# Redesigning a minibinder against Polyphaga lysozyme

The target was lysozyme from Polyphaga.

Target sequence: MEKTRLFIIVTILITQGRVVFNQDENSILKLPNLDRQCMRCLCHVATECDLTKGCDKGYCGPYKISKLYWKDAKEVTLPDDDKERAGAYEDCSISYQCAQKIVLNYIAKYGRDCNGDGVTDCDDYMMINFNGGYQCHPPLNRSDAGRSWLARYKACNPKLR

Starting minibinder: QEEEIRELARRVLALYQSILEFIRENAGNPGENAEEVREEFVMMLEAFEKLVRELIRLIEEAQ

In silico complex, binder last:
């Protein structure tokens, strides 16, 4: 009985898929390969997707979001919260779904072909999160931090599903 | 001690809210992504269990 009701609900929403599947055009418009697997790999790179992560040394949550990153990503908050409230950044950043909205906004702002291979995909989004949105082109293999970041990304491997 | 419990309770609540939002966003839309949706849901539930167990542990240590 419960599975039958869930299936009916799923079927109805699929037929209305334009409303449900169509993400907010202002937030994720035209960014290729920014899918669920890519988002999972971006948190894997940051914290091995540790959803229990709090705030530590100026970074918060499973995506390791700084306050500057949050501000640059339109200061997303939890529902019914206020971006001017003293805990708004922290509370959104430690919440997996809210943090994903921060990351989606940041990448929507800066998303582009960072490695010059003619394709904009998760490789580029990973580079943006390491290098910053303004200058995303530097290869990650130039520093120990960058090599570690790249190793975690390759281990997740969002392109070989 | 009390501050640690309060901070962990905040993280439990944040993850609970994230799970609710995930359910709402995916209730009628697993489609071709059903396995990925299931895996992500399980990941959130496992993390939630870890946080609740840690919170219980801290409360017991404080008593």
């Amino acid at each position: 009985m419960e599975k039958t009701r869930l299936f009916i609900i799923v079927t109805i929403l699929i037929t209305q898929g334009r409303v449900v599947f169509n993400q907010d055009e202002n937030s994720i418009l035209k960014l290729p390969n920014l899918d669920r697997q890519c988002m999972r790999c971006l948190c894997h790179v940051a914290t091995e997707c540790d959803l229990t992560k709090g705030c530590d040394k100026g970074y918060c949550g499973p995506y390791k979001i700084s306050k500057l990153y949050w501000k640059d990503a339109k200061e997303v908050t939890l529902p019914d919260d206020d971006k001017e409230r003293a805990g708004a950044y922290e509370d959104c950043s430690i919440s997996y779904q809210c943090a994903q909205k921060i990351v989606l906004n940041y990448i929507a702002k800066y998303g582009r072909d960072c490695n010059g291979d003619g394709v904009t995909d998760c490789d580029d989004y990973m580079m943006i999160n390491f290098n910053g949105g303004y200058q995303c082109h530097p290869p990650l293999n130039r520093s120990d931090a960058g090599r570690s970041w790249l190793a975690r990304y390759k281990a997740c491997n969002p392109k070989l599903r | 001690q009390e501050e640690e419990i309060r901070e962990l309770a905040r993280r439990v609540l944040a993850l609970y809210q994230s799970i609710l939002e995930f359910i709402r966003e995916n209730a009628g839309n697993p489609g071709e992504n059903a396995e990925e949706v299931r895996e992500e849901f399980v990941m959130m539930l496992e993390a939630f269990e870890k946080l609740v167990r840690e919170l219980i542990r801290l409360i017991e240590e404080a008593q």

Every structure and binding effect described here is a computational prediction, not a measurement.

## 1. A27E, V37I and E40A

Here A27E, V37I and E40A lowered predicted binding. In the starting design, which was the first template, E40 on the binder's second helix formed a salt bridge with target R36 and both hydrogen-bonded to and packed against target Y96. Binder V37 only grazed R36, and A27 had no steady contact.

The candidate could not be placed reliably on the target. Alanine cannot make E40's polar contacts, a plausible cause, although the substitution was not tested alone.

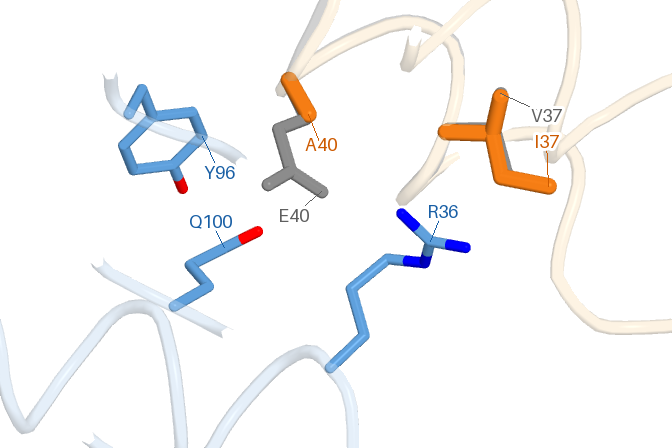
E40A and V37I overlaid on the template's pose near target R36, Y96 and Q100, with old side chains gray, new ones orange and target residues blue. Dashes in these pictures mark polar contacts in a single prediction; only those that persist from model to model count as bonds in the text.

## 2. R10L, E21K and L51F

With R10L, E21K and L51F engineered into the binder, the target was predicted to find it a looser partner. Binder E21, on the first helix, had rested against target Q97 and paired with K101. Binder R10 had brushed target D91 and I94, while binder L51 lay against target T52.

No dependable pose emerged. Lysine at 21 would face the positive K101, so an attraction may have become a repulsion.

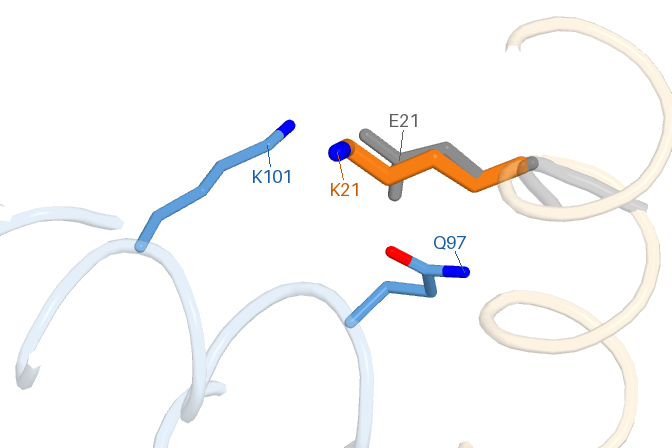
E21K overlaid on the template's pose beside target Q97 and K101.

## 3. M44Q

Note that M44Q was predicted to strengthen the complex greatly. Methionine at this second-helix position had packed against target L51 and Y96, and glutamine kept both partners as the pose shifted.

Glutamine offers similar reach with a polar tip, which may suit a partly exposed site, but the contacts alone did not explain the gain. This candidate became the template.

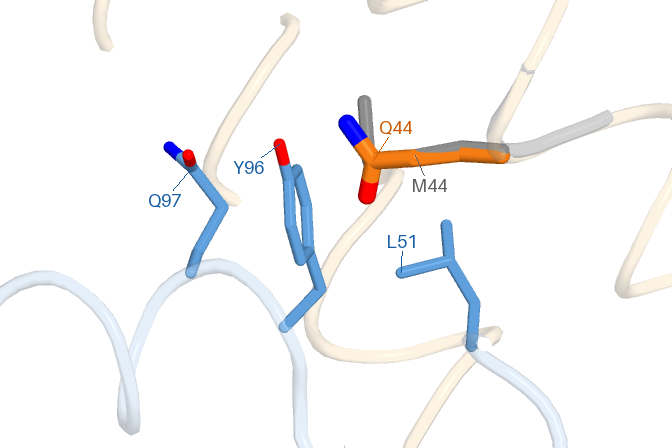
M44Q near target L51, Y96 and Q97, with the old binder overlaid on the new pose.

## 4. L15F, R24K and E36Q

Here's what L15F, R24K and E36Q did to the binder: they cut its predicted affinity sharply. In the template, binder L15 touched target L51, binder E36 leaned on target R36, and binder R24 had no lasting contact.

The candidate's placement was uncertain. A bulky ring at 15 could have crowded the interface, and neutralizing E36 could have weakened the attraction to R36.

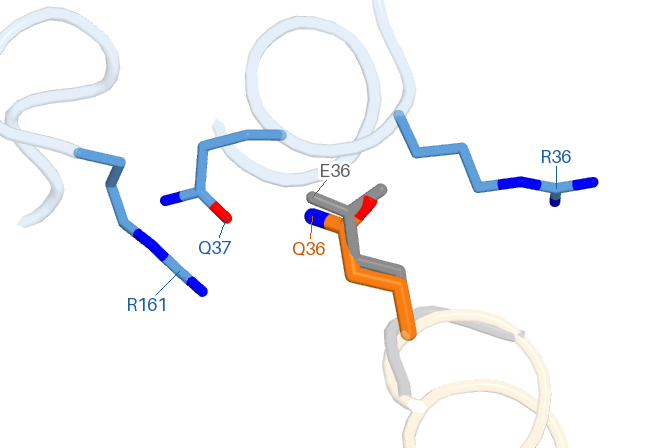
E36Q overlaid on the template's pose near target R36, Q37 and R161.

## 5. E25A, E40G and L51F

Here E25A, E40G and L51F lowered computed binding by a wide margin. Binder E25 had made a hydrogen bond to target Q97 and a salt bridge with K101. Binder E40 had held target R36 and Y96, and binder L51 had met target T52.

No convincing pose remained. Removing a salt bridge from each helix was probably costly, and glycine also tends to destabilize helices.

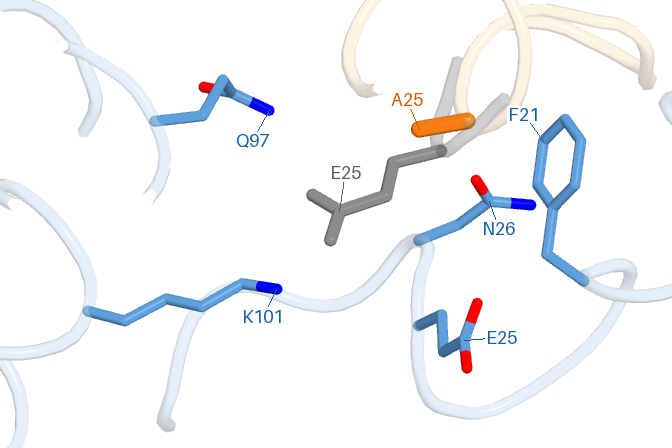
Binder E25A overlaid on the template's pose, with the target's F21, E25, N26, Q97 and K101.

## 6. A14T, N26E and M43A

Once A14T, N26E and M43A were built in, the binder was expected to be a much looser partner. Binder A14 had nestled against target I94 and S95, its backbone hydrogen-bonding to S95, and binder N26 had hydrogen-bonded to target R36. On the second helix, M43 had lain among target R40, C49, L51 and Y96.

Alanine would leave that largely nonpolar patch uncovered. Without a trustworthy pose, however, that explanation remained an inference.

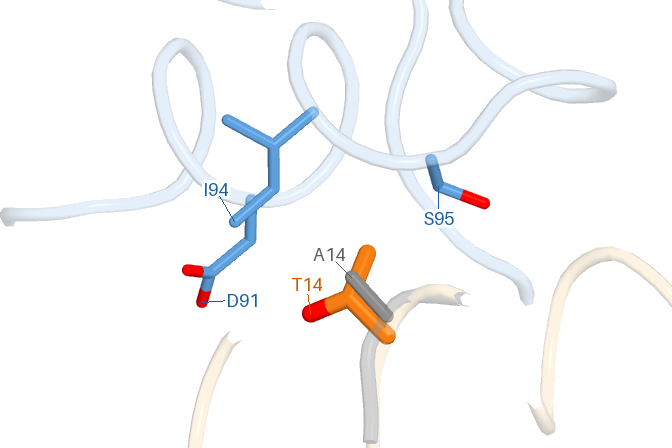
A14T overlaid on the template's pose near target D91, I94 and S95.

## 7. L15N, L20M and M43Q

Note that L15N, L20M and M43Q were expected to weaken the complex severely. Binder L15 and M43 had both packed against target L51, whereas binder L20 made no steady contact.

The candidate found no reliable position. Polar amides probably made poor replacements for the greasy side chains at 15 and 43, even though the same methionine-to-glutamine swap had helped next door at 44.

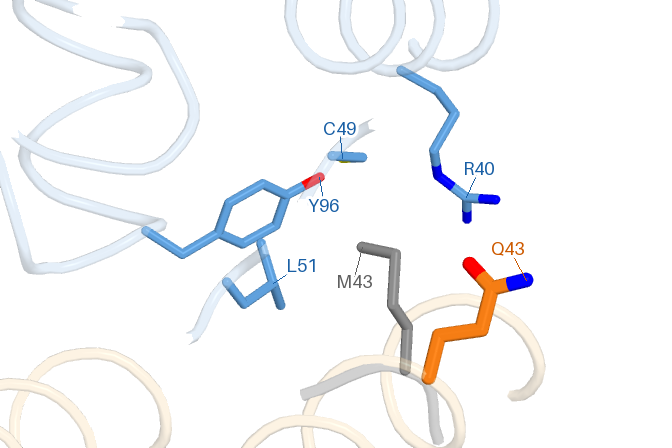
M43Q overlaid on the template's pose among target R40, C49, L51 and Y96.

## 8. A14R, E25T and E40L

Here's what A14R, E25T and E40L did: they lowered modelled affinity steeply. The substitutions removed the binder glutamates that paired with target K101 and R36, and put a long, charged side chain where alanine had sat against target I94 and S95.

The new pose was unresolved. Lost salt bridges, a poor fit for arginine, or both could have been responsible.

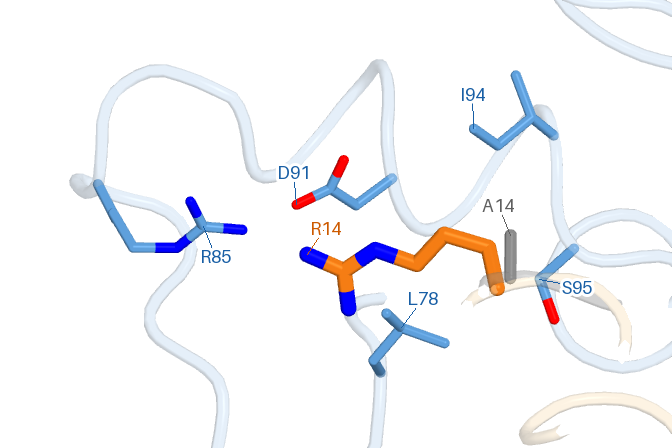
A14R overlaid on the template's pose near target L78, R85, D91, I94 and S95.

## 9. A14I, F22A and V37I

Here A14I, F22A and V37I raised predicted binding. Binder I14 packed against target D91 as well as I94 and S95, though the backbone hydrogen bond to S95 disappeared. Binder A22 still touched target Q97, and I37 settled against target R36, which valine had only grazed.

The pose shifted, bringing binder R11 against target I94. Binder L15 lost its packing with target L51, while target Y96 lost its packing with S18 and its hydrogen bond with E40. Added nonpolar contact from the isoleucines may have outweighed those losses, but no substitution could be credited individually. This candidate became the template.

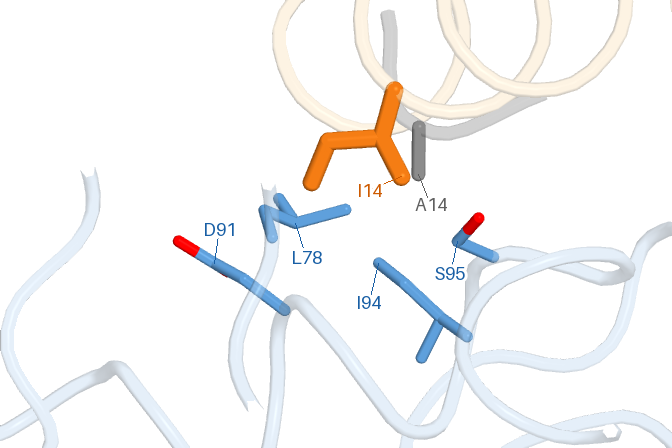
A14I beside target L78, D91, I94 and S95.

## 10. Q44Y

With Q44Y engineered in, the target was predicted to find the binder a far looser partner. Tyrosine touched target L51 and Y96, just as glutamine had. Elsewhere, binder S18 traded its contacts with target Q97 for a hydrogen bond to S95, and binder I37 came off target R36.

The large, rigid ring may have disturbed the seating of both helices, suggesting that this site suits a slimmer side chain.

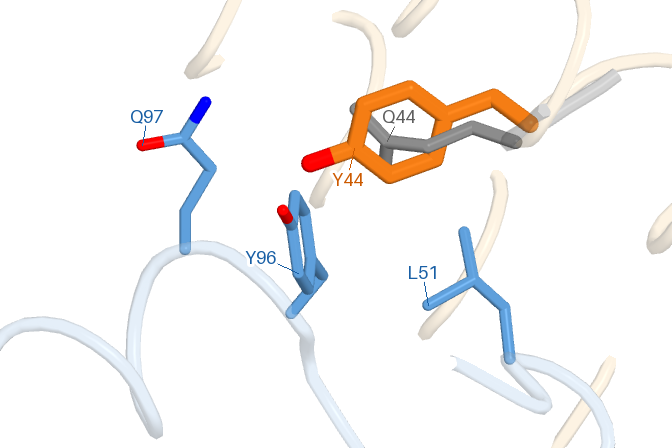
Q44Y near target L51, Y96 and Q97, with the old binder overlaid on the new pose.

## 11. N26W

Note that N26W was expected to weaken the complex. Asparagine, late in the first helix, had hydrogen-bonded to target R36, whereas tryptophan found no steady partner. Binder E25 gained a salt bridge with R36, and A22 slipped off target Q97.

Tryptophan lacks the side-chain oxygen that lets asparagine accept a hydrogen bond from arginine, and the new salt bridge apparently did not compensate.

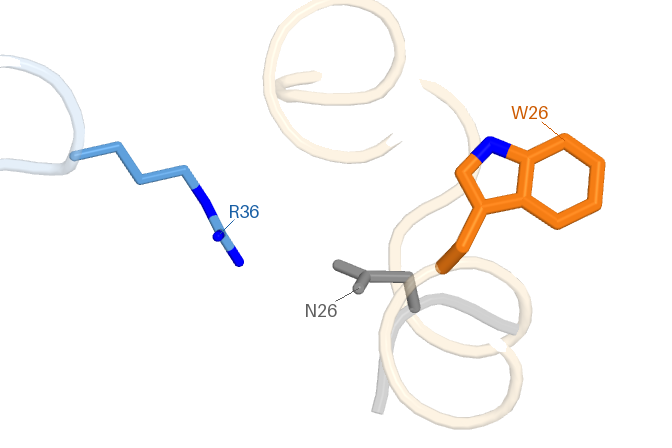
N26W beside target R36.

## 12. R10K, E25D and M43Q

Here's what R10K, E25D and M43Q did to the binder: they greatly reduced its computed affinity. Binder K10 kept arginine's salt bridge with target D91 but sat near the like-charged target R85. Position 25 was marginal before and after.

In the shifted pose, Q43 merely skimmed target R40 and L51, where methionine had packed against those residues plus C49 and Y96. That loss seemed the likeliest cause, consistent with candidates 6 and 7.

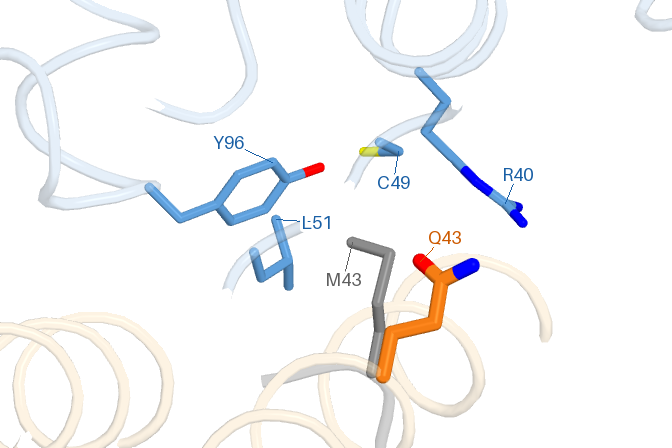
M43Q with target R40, C49, L51 and Y96.

## 13. R11K, Q44T and L51V

Here R11K, Q44T and L51V lowered predicted binding sharply. Binder K11 retained the hydrogen bond to the target's T52 backbone but lost arginine's packing against G54 and I94. Binder V51 still touched T52, while contacts with target Q97 were rearranged at S18 and lost at A22.

Binder T44 scarcely reached target L51 and no longer met Y96. Threonine may simply have been too short to do glutamine's job.

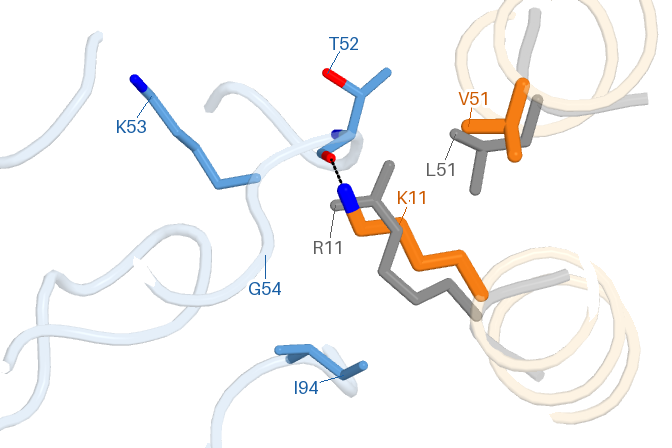
Binder R11K and L51V near target T52, K53, G54 and I94.

## 14. R11M, E25K and Q44V

With R11M, E25K and Q44V installed, the binder was modelled as a much looser partner. Binder R11 had hydrogen-bonded to the target's T52 backbone, E25 had lain near target Q97 and K101, and Q44 had covered target L51 and Y96.

No credible pose was found. Each substitution had a possible cost: methionine's side chain cannot donate that hydrogen bond, lysine could repel K101, and valine lacks glutamine's reach.

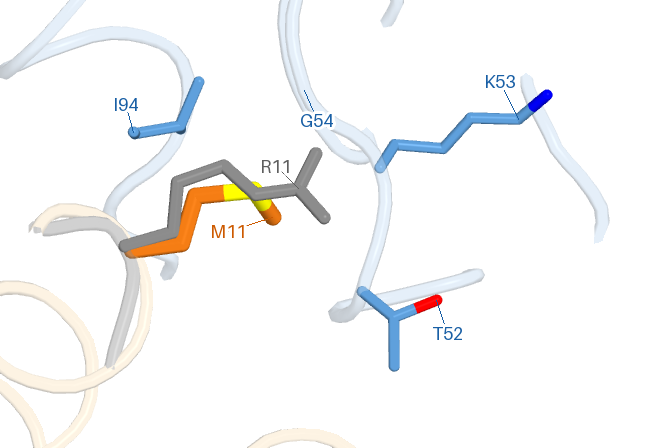
R11M overlaid on the template's pose near target T52, K53, G54 and I94.

## 15. L15A, S18W and L51F

Note that L15A, S18W and L51F were predicted to weaken the complex greatly. Binder S18 had fitted against target Q97 and hydrogen-bonded to its backbone. Binder L15 had only brushed target L51, and the binder's own L51 had rested on target T52.

The candidate could not be positioned with confidence. Tryptophan may have been too large for serine's space, though L51F, also present in candidates 2 and 5, remained a suspect.

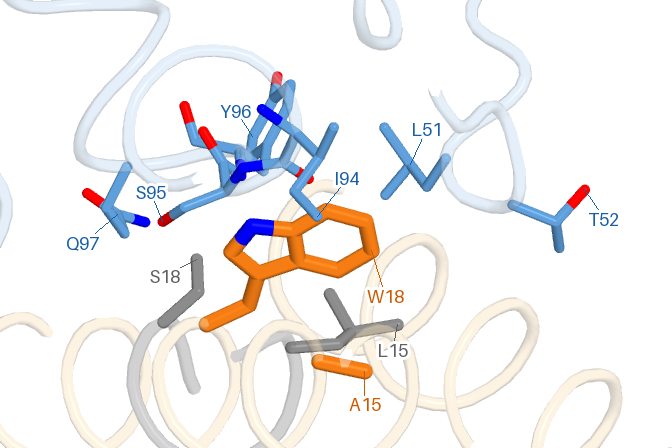
S18W and L15A overlaid on the template's pose near target L51, T52, I94, S95, Y96 and Q97.

## 16. R11Y, S18D and N26L

Here's what R11Y, S18D and N26L did: they kept predicted affinity about the same. Binder Y11 exchanged arginine's bond to the target's T52 backbone for bonds to the backbone of L51, K53 and G54, and packed against T52, G54 and I94. Binder D18 stayed against target Q97 and hydrogen-bonded to S95 and the Y96 backbone. Binder L26 lost asparagine's bond to target R36.

Among other changes, binder E25 gained a salt bridge with R36, while E21 lost its own with target K101. Gains and losses apparently cancelled, and the template stayed as it was.

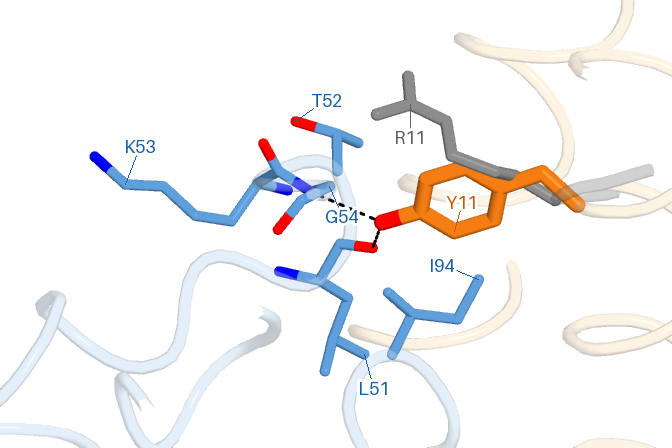
R11Y with target L51, T52, K53, G54 and I94.

## 17. E7D, L8Q and R11K

Here E7D, L8Q and R11K raised computed binding. Positions 7 and 8, early in the first helix, had no steady target contact before or after. Binder K11 kept the bond to the target's T52 backbone but gave up packing against G54 and I94. As the pose shifted, binder I14 reached target L78.

That added packing may have helped, but the contacts did not clearly explain the gain. The result also suggested that R11K was not the main problem in candidate 13. All three substitutions were kept.

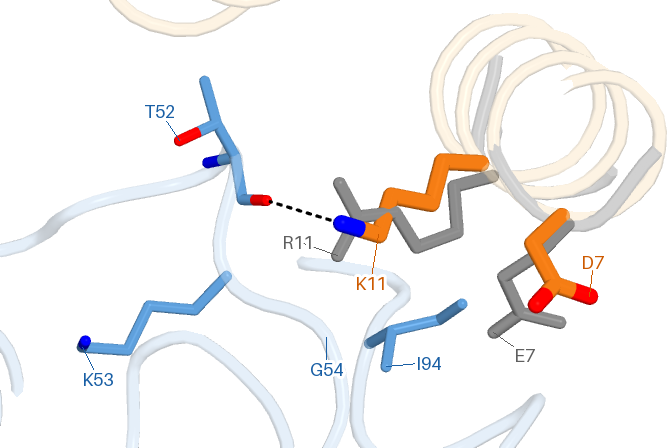
R11K and E7D near target T52, K53, G54 and I94, with the old binder overlaid on the new pose.

## What this target wants from a binder

Candidate 17 was the best design overall, carrying E7D, L8Q, R11K, A14I, F22A, V37I and M44Q. It was predicted to bind far better than the starting design, with a confidently modelled interface.

Final sequence: QEEEIRDQARKVLILYQSILEAIRENAGNPGENAEEIREEFVMQLEAFEKLVRELIRLIEEAQ

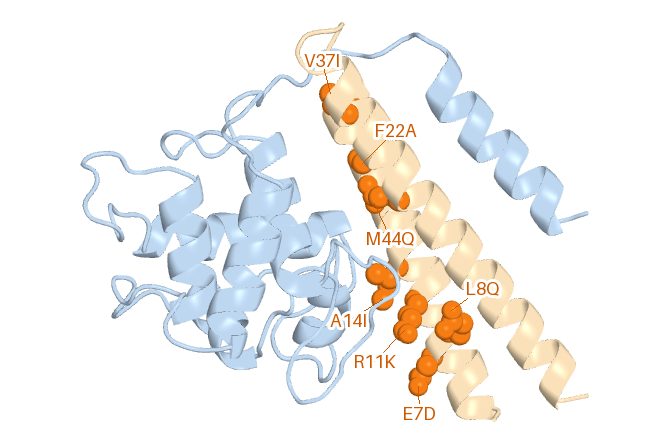
The final complex, with the target pale blue, the binder pale orange and side chains that differ from the start shown as orange spheres.

On the binder's second helix, the predictions favored a long, nonpolar methionine at 43 and a slim glutamine at 44, both against target L51 and Y96. Position 44 had the cleanest evidence, because it was changed alone. Binder L51 covered target T52, while acidic E40, nonpolar I37 and the first helix's hydrogen-bonding N26 surrounded target R36.

Along the first helix, the predictions favored a hydrogen-bond donor at 11 for the target backbone around T52, and isoleucine at 14 for the patch around target L78 and I94. A small polar residue at 18 suited target Q97, and binder R10 and E21 supplied opposite charges for target D91 and K101.

The predictions argued against tyrosine at 44 and tryptophan at 26. Less directly, since these came in combinations, they also disfavored short, branched residues at 44, small or polar ones at 43, bulky rings at binder positions 15, 18 and 51, positive charge facing target K101, and removing the acid at 40.